# Designing a minibinder against a DUF493 domain protein

The site on this DUF493 domain-containing protein from Flavobacteriales poses a problem of mixed chemistry. Aromatic and aliphatic side chains lie among lysines, glutamines and a serine-rich loop, so a binder has to cover greasy surface without stranding the polar groups beside it.

The target sequence is: MEEFEGLKVQLEQTDFPQVYFFKFIVPNKNDNVARVSALYSSDTQVQMKPSSSGKFISMSAKQVMLSADEIISIYKKASAIEGIISL

The starting design, a helical minibinder of 83 residues, is: GRRRLTEAEANALVDEITELLDDEAYERMFEQAISEIAAMAAGGKKGRKKLKKKLRKLFKGLSRKERREFVRNILMEKIKAIL

Computed backbone of the complex, before any changes:
């Protein structure tokens, strides 16, 4: 599946290492907060904002990434989470 | 959940998700939608690239309100698929 090919091409046109801004929105269930948090290094600060009813959580993080492949790896792992919106 | 969402329930969920979107998130959702549409409509890699270019040009012509409406429709589809 080539669903991240376009993103990879775009990222390869930028310089590394870089601070990459990740944002995911997850349904607030099935330990999804923990699953997304585990995508990052232990030093990465994760900012969370719940929706009004608490049914969804926005999770934002900035992390130094060494290559386009490392960024794509995070998106691929995130895509396994049911209902995730990867931004 | 296994039960089917009503239209009202789906709309309420989409409203809550849009609370969480900033301008960058909207732009990223446009790119995701362009890629998904191209993958469904085009038979090959060259066709997908050509269709993506056409869709980007079309979306550049949309107003901010029209872009938000488009993203809302995408979220409605995703929410119905999640549950």
């Amino acid at each position: 599946m080539e669903e991240f090919e376009g993103l990879k091409v775009q990222l390869e046109q930028t310089d590394f290492p870089q601070v990459y801004f990740f944002k995911f929105i997850v349904p607030n269930k099935n330990d999804n907060v923990a699953r997304v948090s585990a995508l990052y290094s232990s030093d990465t600060q994760v900012q969370m904002k719940p929706s009004s009813s608490g049914k969804f959580i926005s999770m934002s993080a900035k992390q130094v990434m060494l290559s386009a492949d490392e960024i794509i790896s995070i998106y691929k792992k995130a895509s396994a989470i049911e209902g995730i919106i990867s931004l | 959940g296994r039960r089917r969402l009503t239209e009202a329930e789906a709309n309420a969920l989409v409203d809550e998700i849009t609370e969480l979107l900033d301008d960058e998130a909207y732009e990223r959702m446009f790119e995701q939608a362009i890629s998904e549409i191209a993958a469904m409509a085009a038979g090959g890699k060259k066709g997908r690239k050509k269709l993506k270019k056409k869709l980007r040009k079309l979306f550049k012509g949309l107003s901010r309100k029209e872009r938000r409406e488009f993203v809302r429709n995408i979220l409605m589809e995703k929410i119905k698929a999640i549950l």

Every structure and binding effect here is computed, and none is measured.

At the start, the binder's first helix lays Leu13, Ile17 and Leu20 against target Phe56, while its Glu16 and Glu19 hydrogen-bond to the serine loop. Binder Asp22 forms a salt bridge with target Lys23, and the second helix reaches the target's C-terminal Leu87. Each step makes substitutions in the working design, the best binder so far.

## Glu19Val/Asp22Tyr/Leu75Phe

Is the predicted effect of Glu19Val/Asp22Tyr/Leu75Phe on affinity positive, negative or null? Strongly negative, and the start remains the working design.

Valine cannot supply Glu19's hydrogen bonds to target Ser52, and tyrosine lacks the charge that pairs Asp22 with target Lys23. Leu75, in the fourth helix, only grazes target Ile85. No reliable complex emerges, so the polar losses are just a plausible cause.

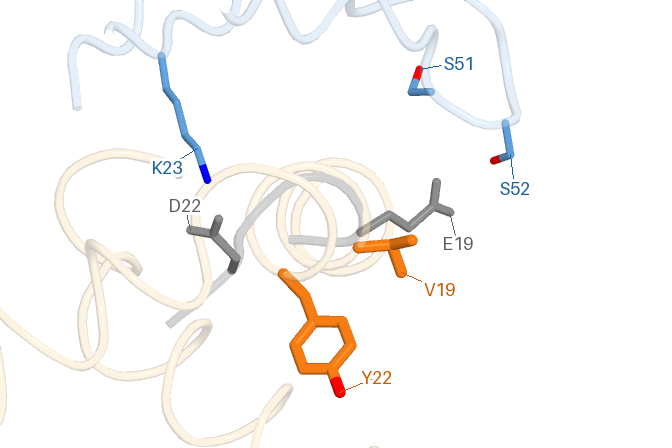
Glu19Val/Asp22Tyr near target Lys23, Ser51 and Ser52, with old side chains gray, new ones orange and target residues blue. Here and below, any dashes link polar atoms that lie close in one sampled model; the description keeps to bonds found in a majority of the models.

## Leu13Ile/Arg28Asn/Gly47Ser

If you try Leu13Ile/Arg28Asn/Gly47Ser, what would you anticipate for binding? A predicted decline, so the set is dropped.

Arg28, in the second helix, hydrogen-bonds to the backbone of target Phe21 and Leu87, whereas the shorter asparagine only brushes Leu87. Binder Leu20 and Gln32 also lose hydrogen bonds, which may add to the cost. Ile13 still meets target Phe56, and position 47 stays off the interface.

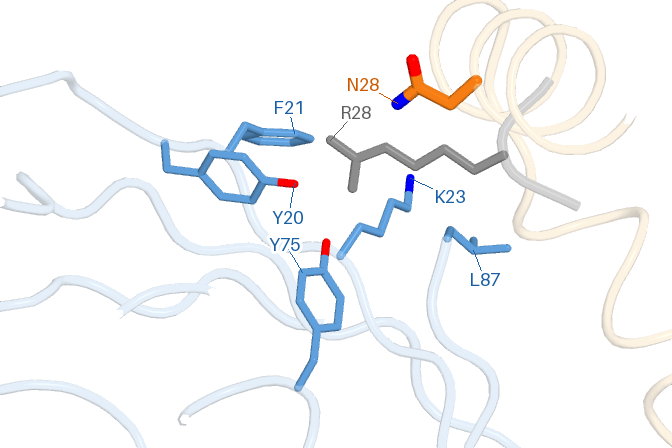
Arg28Asn beside target Tyr20, Phe21, Tyr75 and Leu87.

## Glu24Gln/Arg28Asn/Ser35Gly

Does the Glu24Gln/Arg28Asn/Ser35Gly variant gain or lose affinity? It is predicted to gain, and becomes the working design.

The binder shifts, and Asn28 now hydrogen-bonds to target Tyr20 and Tyr75 while resting on Leu87. Its second-helix neighbors Gln24 and Gly35 make only glancing contacts. Binder Glu9 gains a salt bridge with target Lys55, while Glu16 lets go of target Ser51 and Ser53. The value of Asn28 apparently depends on its company and the pose.

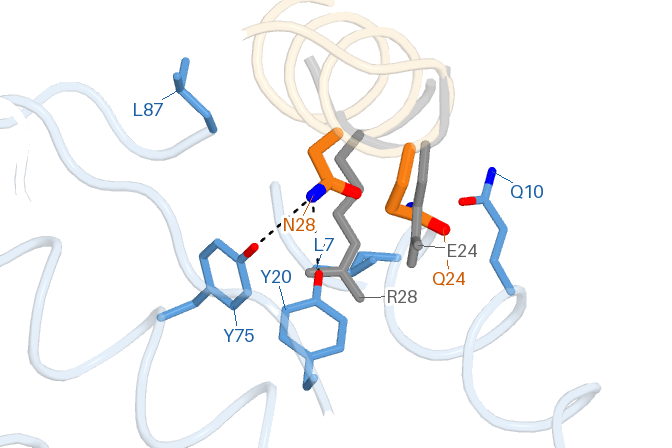
Arg28Asn/Glu24Gln near target Gln10, Tyr20, Tyr75 and Leu87, with the old binder laid onto the new pose.

## Gln32Phe/Glu36Asp/Arg48Lys

What effect does Gln32Phe/Glu36Asp/Arg48Lys have on predicted affinity? A positive one, and all three carry forward.

Position 32 trades a hydrogen bond to the backbone of target Ser86 for packing against Phe4, Leu7, Tyr75 and Ser86, a largely hydrophobic patch suited to a ring. That may outweigh the third helix losing Arg48's salt bridge to target Glu2. Asp36, like Glu36, sits near the like charge of target Glu3.

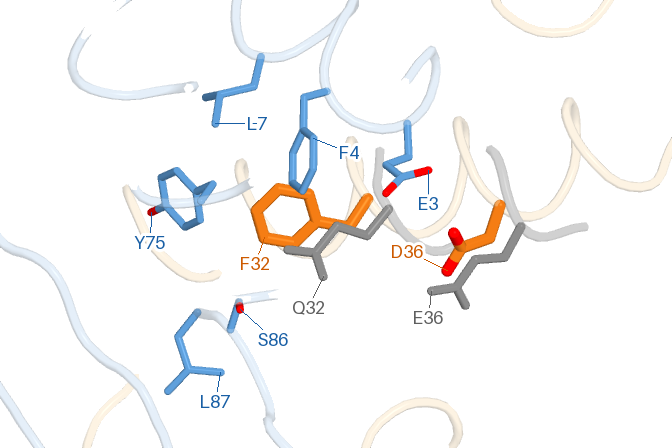
Gln32Phe/Glu36Asp with target Glu3, Phe4, Leu7 and Tyr75.

## Gly35Tyr/Lys78Phe

What would you expect from Gly35Tyr/Lys78Phe? A steep decline in predicted binding, so neither is kept.

Tyr35 presses on target Glu3 and Gly6, where glycine hardly reaches, and Phe78 adds target Gly83 to the lysine's contact with Ile85. But the binder moves, and its Leu5 and Glu9 come away from target Lys55. The added bulk may force a poorer fit.

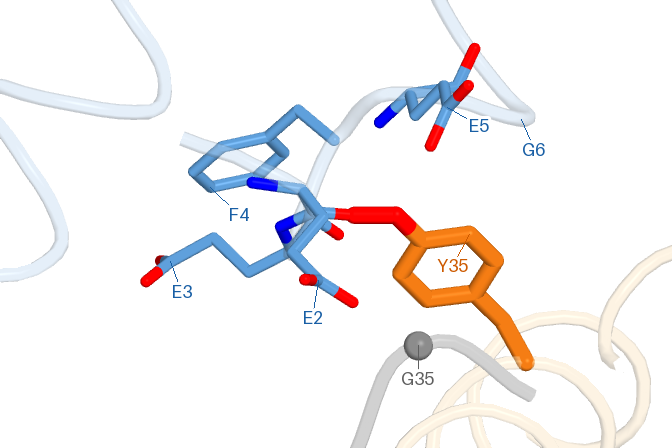
Gly35Tyr against target Glu3, Glu5 and Gly6.

## Glu9Ala/Asp22Glu/Asn28Phe

Does Glu9Ala/Asp22Glu/Asn28Phe win or lose affinity? It is predicted to lose heavily, and is discarded.

Alanine cannot keep Glu9's salt bridge to target Lys55, and phenylalanine cannot replace Asn28's hydrogen bonds to target Tyr20, Tyr75 and Leu87. Glu22 lengthens the acid that pairs with target Lys23. With no dependable pose, these effects cannot be separated.

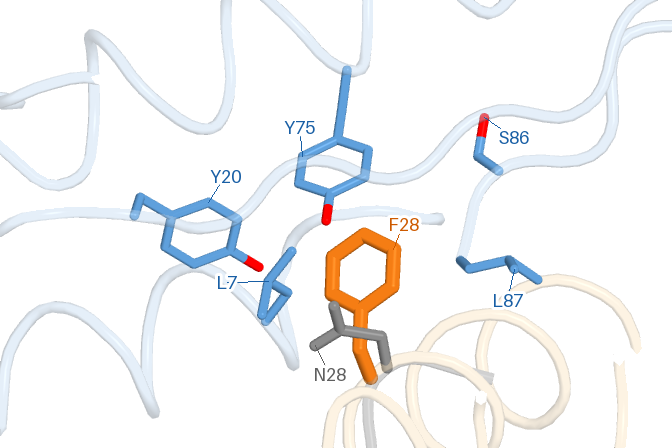
Asn28Phe laid onto the earlier design's pose, near target Tyr20, Tyr75 and Leu87.

## Glu16Asp/Leu20Pro/Glu27Asp

Is Glu16Asp/Leu20Pro/Glu27Asp positive, negative or neutral for affinity? Sharply negative in the prediction, leaving the working design unchanged.

Asp16 shortens the side chain that hydrogen-bonds to target Ser52. Proline may distort the end of the first helix, where Leu20's backbone bonds to target Lys23. Glu27 only skims target Gln10. The variant has no convincing placement to confirm either suspicion.

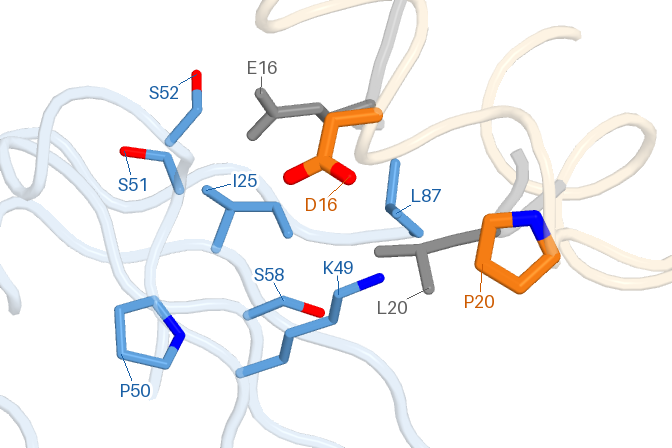
Glu16Asp/Leu20Pro near target Ile25, Lys49, Ser52 and Leu87.

## Leu13Thr/Phe32Asn

How would you expect binding to respond to Leu13Thr/Phe32Asn? With a large predicted decline, so the pair is set aside.

Thr13 still touches target Phe56, though with less hydrophobic surface. Asn32 gives up the ring's packing and only brushes target Leu7, Gln10 and Leu87, perhaps being too short to find a hydrogen-bond partner. The binder also shifts away from target Lys55.

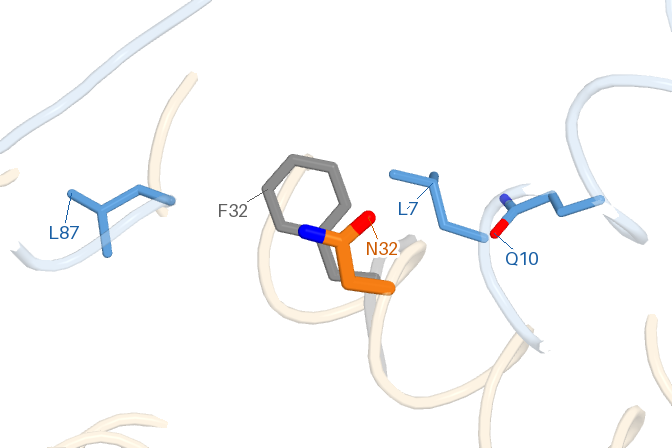
Phe32Asn near target Leu7, Gln10 and Leu87, with the old binder laid onto the new pose.

## Gln24Phe/Asp36Trp/Lys78Arg

Is affinity gained or lost with Gln24Phe/Asp36Trp/Lys78Arg? Much is predicted to be lost, and none is retained.

In the working design, Gln24 lies on target Tyr20 and hydrogen-bonds to the Phe21 backbone, which a phenyl ring cannot do. Trp36 replaces an acid near target Glu3 with considerable bulk, and Arg78 alters the contact with target Ile85. No credible complex is available to single out a cause.

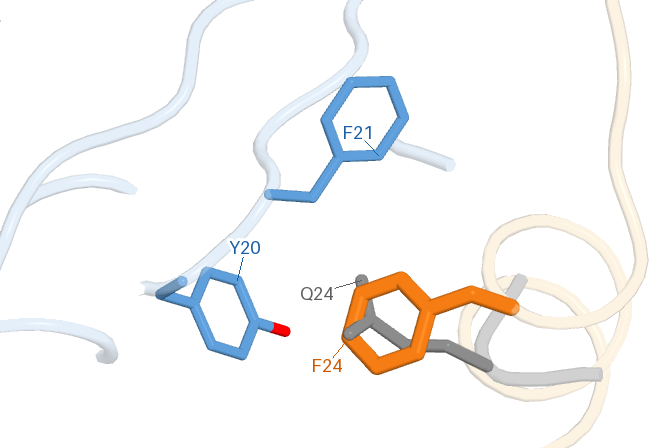
Gln24Phe beside target Tyr20 and Phe21.

## Ala25Leu/Phe32Arg

Is the effect of Ala25Leu/Phe32Arg positive, negative or null? The prediction is strongly negative, so both are dropped.

Ala25 sits against target Leu87, where leucine may be crowded, and Arg32 would bring a charge to the patch around target Phe4 and Leu7. Both explanations are tentative because the binder finds no clear position.

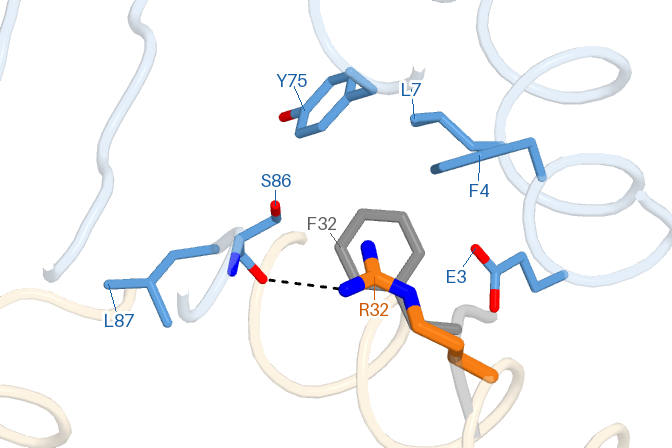
Phe32Arg near target Phe4, Leu7, Tyr75 and Ser86.

## Leu5Ile/Leu20Glu/Ala25Gly

What do you anticipate from Leu5Ile/Leu20Glu/Ala25Gly? Essentially no change in predicted binding, and the working design stands.

Glu20 forms salt bridges with target Lys23 and Lys49, but binder Asp22 loses its own to Lys23. Gly25 leaves target Leu87, and Ile5 keeps target Phe56 but not Lys55. The gains and losses seem to cancel.

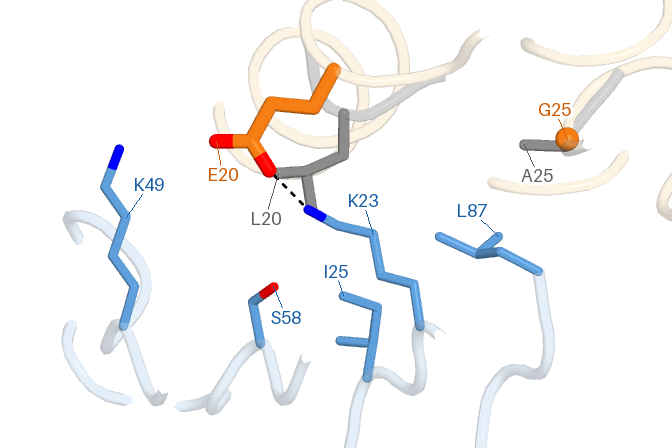
Leu20Glu/Ala25Gly with target Lys23, Lys49 and Leu87.

## Leu5Phe/Glu16Ile/Leu21Phe

Does Leu5Phe/Glu16Ile/Leu21Phe gain or lose affinity? It loses a great deal in the prediction and goes no further.

Isoleucine cannot make Glu16's hydrogen bonds to target Ser52. Rings also replace two loop leucines, Leu5 on target Lys55 and Phe56, and Leu21 on target Leu87. Lost bonds or crowding could be responsible, but no trustworthy pose shows which.

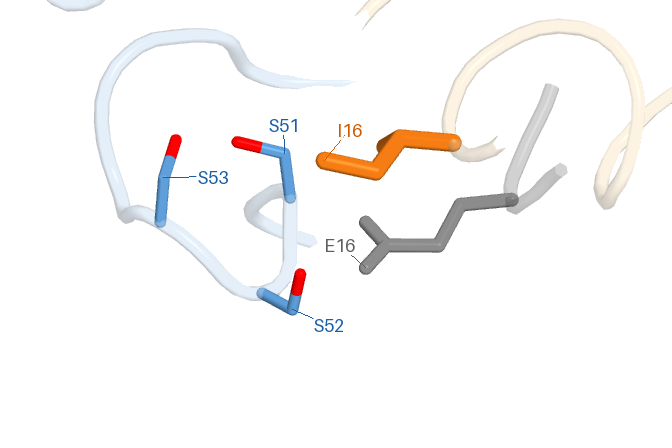
Glu16Ile at target Ser51, Ser52 and Ser53.

## Leu5Trp/Leu13Tyr/Leu21Asn

Which way does Leu5Trp/Leu13Tyr/Leu21Asn move predicted affinity? Far downward, so the working design stays.

Both leucines touching target Phe56 become larger aromatics, and the one touching target Leu87 turns polar. These hydrophobic contacts may be sensitive to size and polarity, though the complex is too uncertain to tell.

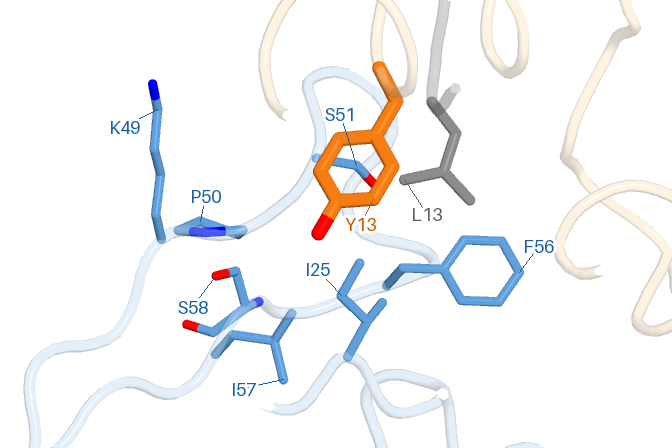
Leu13Tyr near target Ile25, Lys49, Ser51 and Phe56.

## Phe32Gln/Lys52Ile/Arg56Lys

If you try Phe32Gln/Lys52Ile/Arg56Lys, what happens to binding? It is predicted to improve, giving a new working design.

The pose shifts, and the restored Gln32 replaces ring packing with hydrogen bonds to target Tyr75 and the Leu87 backbone, bonds that the shorter Asn32 does not make. In the third helix, Ile52 rests on target Gln13, whereas the lysine only skims target Glu2 and Glu5. Position 56 stays marginal. Binder Glu16 regains target Ser51 and Ser53 as Glu9 leaves Lys55. Similar exchanges accompany earlier declines, so that alone cannot explain the gain.

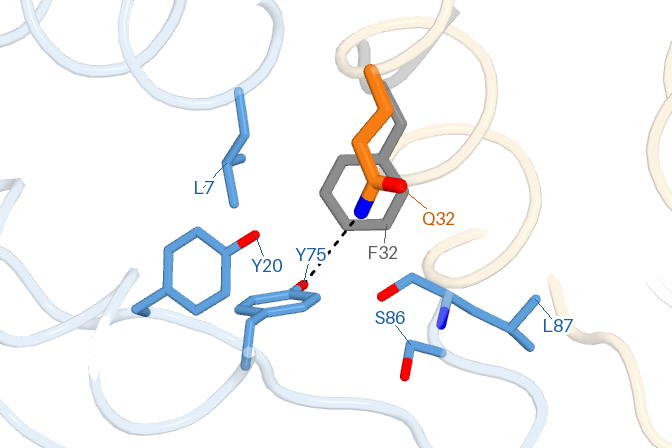
Phe32Gln near target Tyr75, Ser86 and Leu87, with the old binder laid onto the new pose.

## Leu20Glu/Ala39Val/Lys49Arg

Does affinity rise or fall with Leu20Glu/Ala39Val/Lys49Arg? It is predicted to fall steeply, and the set is rejected.

Leu20 now nestles among target Ile25, Lys49, Ser51, Phe56 and Ser58. Glutamate keeps only Lys49, with a salt bridge. Val39 still touches target Glu5, and Arg49 still grazes target Gln13. Glu20 may cost more here than in its earlier, neutral appearance because the leucine has more packing to lose.

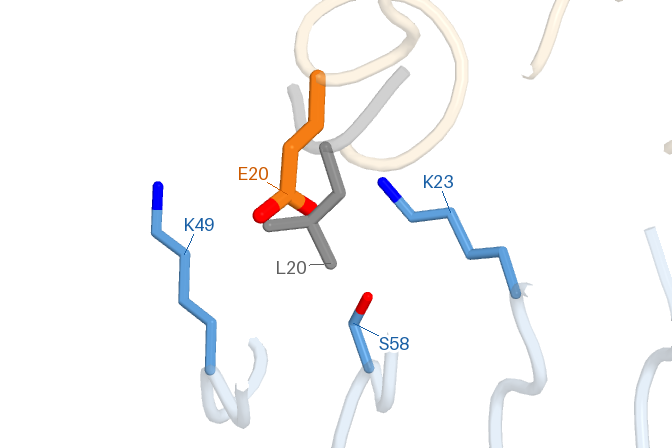
Leu20Glu near target Lys23, Lys49 and Ser58, with the old binder laid onto the new pose.

## Met29Leu/Glu31Asp/Ile52Leu

Is the predicted effect of Met29Leu/Glu31Asp/Ile52Leu positive, negative or null? Strongly negative, so none carries forward.

Leu29 keeps methionine's contact with target Leu87. Asp31 retains a backbone hydrogen bond to target Gln10 but loses the side-chain one, and Leu52 moves from target Gln13 to Val9 and Gln10. Binder Gln24 also leaves target Phe21 and Lys23. These modest changes do not fully explain so large a drop.

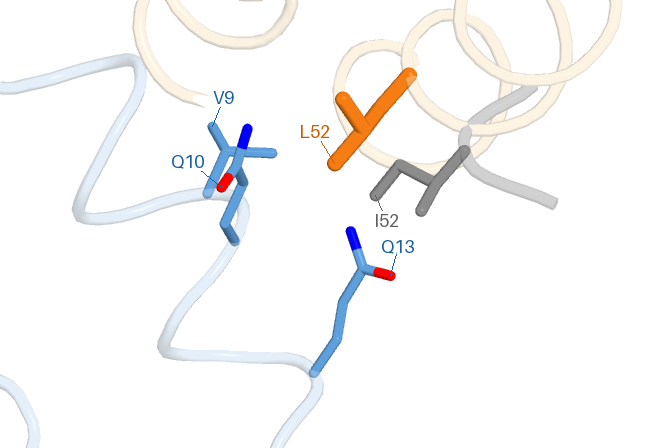
Ile52Leu against target Val9, Gln10 and Gln13.

## Ile17Leu/Ile82Ala

What outcome would you anticipate for Ile17Leu/Ile82Ala? An improvement in predicted binding, and both are kept.

Position 17 stays on target Phe56 but exchanges target Ile85 for Ile25. In the fourth helix, Ala82 keeps target Gly83 and releases Ile85, while binder Lys78 gains contact with target Leu87. The repacking may fit better, despite a lost hydrogen bond from binder Glu19 to the target Ser52 backbone.

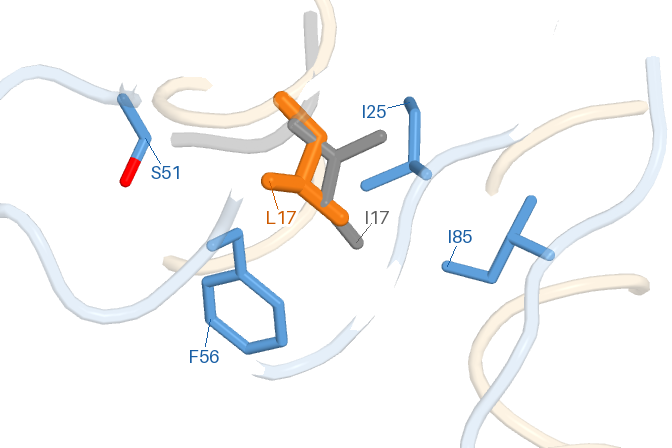
Ile17Leu among target Ile25, Ser51, Phe56 and Ile85.

## The resulting design

That variant is the best overall. It is predicted to bind far better than the start, with a confidently modelled interface.

Its sequence is: GRRRLTEAEANALVDELTELLDDQAYENMFEQAIGDIAAMAAGGKKGKKKLIKKLKKLFKGLSRKERREFVRNILMEKIKAAL

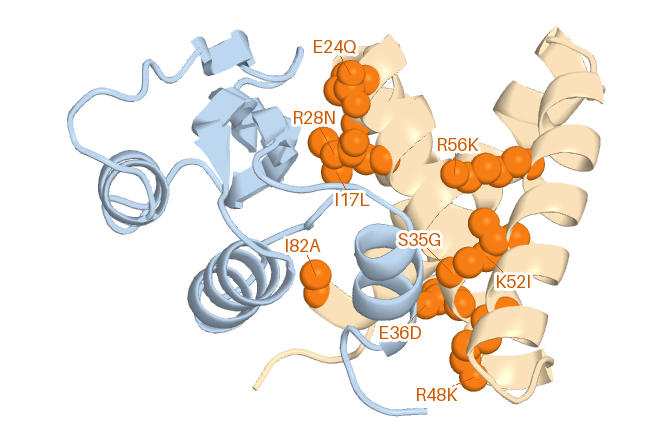
The whole final complex, with the target pale blue, the binder pale orange and side chains that differ from the start as orange spheres.

## What this target wants

The predictions favor medium-sized aliphatic side chains at binder positions 13, 17 and 20, covering target Phe56 and Ile25, with Leu21 and Met29 on target Leu87. Around that packing they favor matched polar groups: Glu16 at the serine loop, Asp22 at target Lys23, and Asn28 at the target Phe21 backbone. Binder position 32 accommodates either glutamine bonding to target Tyr75 and Leu87 or, in another pose, phenylalanine. Glu31 and Ile52 extend the interface to target Gln10 and Gln13.

Since substitutions come in groups, the cautions are inferences. The predictions disfavor shortening Glu16 or Glu31, putting asparagine or arginine at 32, and adding bulky rings at 13, 24, 28 or 35. They also argue against proline at 20, or a charge there once the leucine is well packed.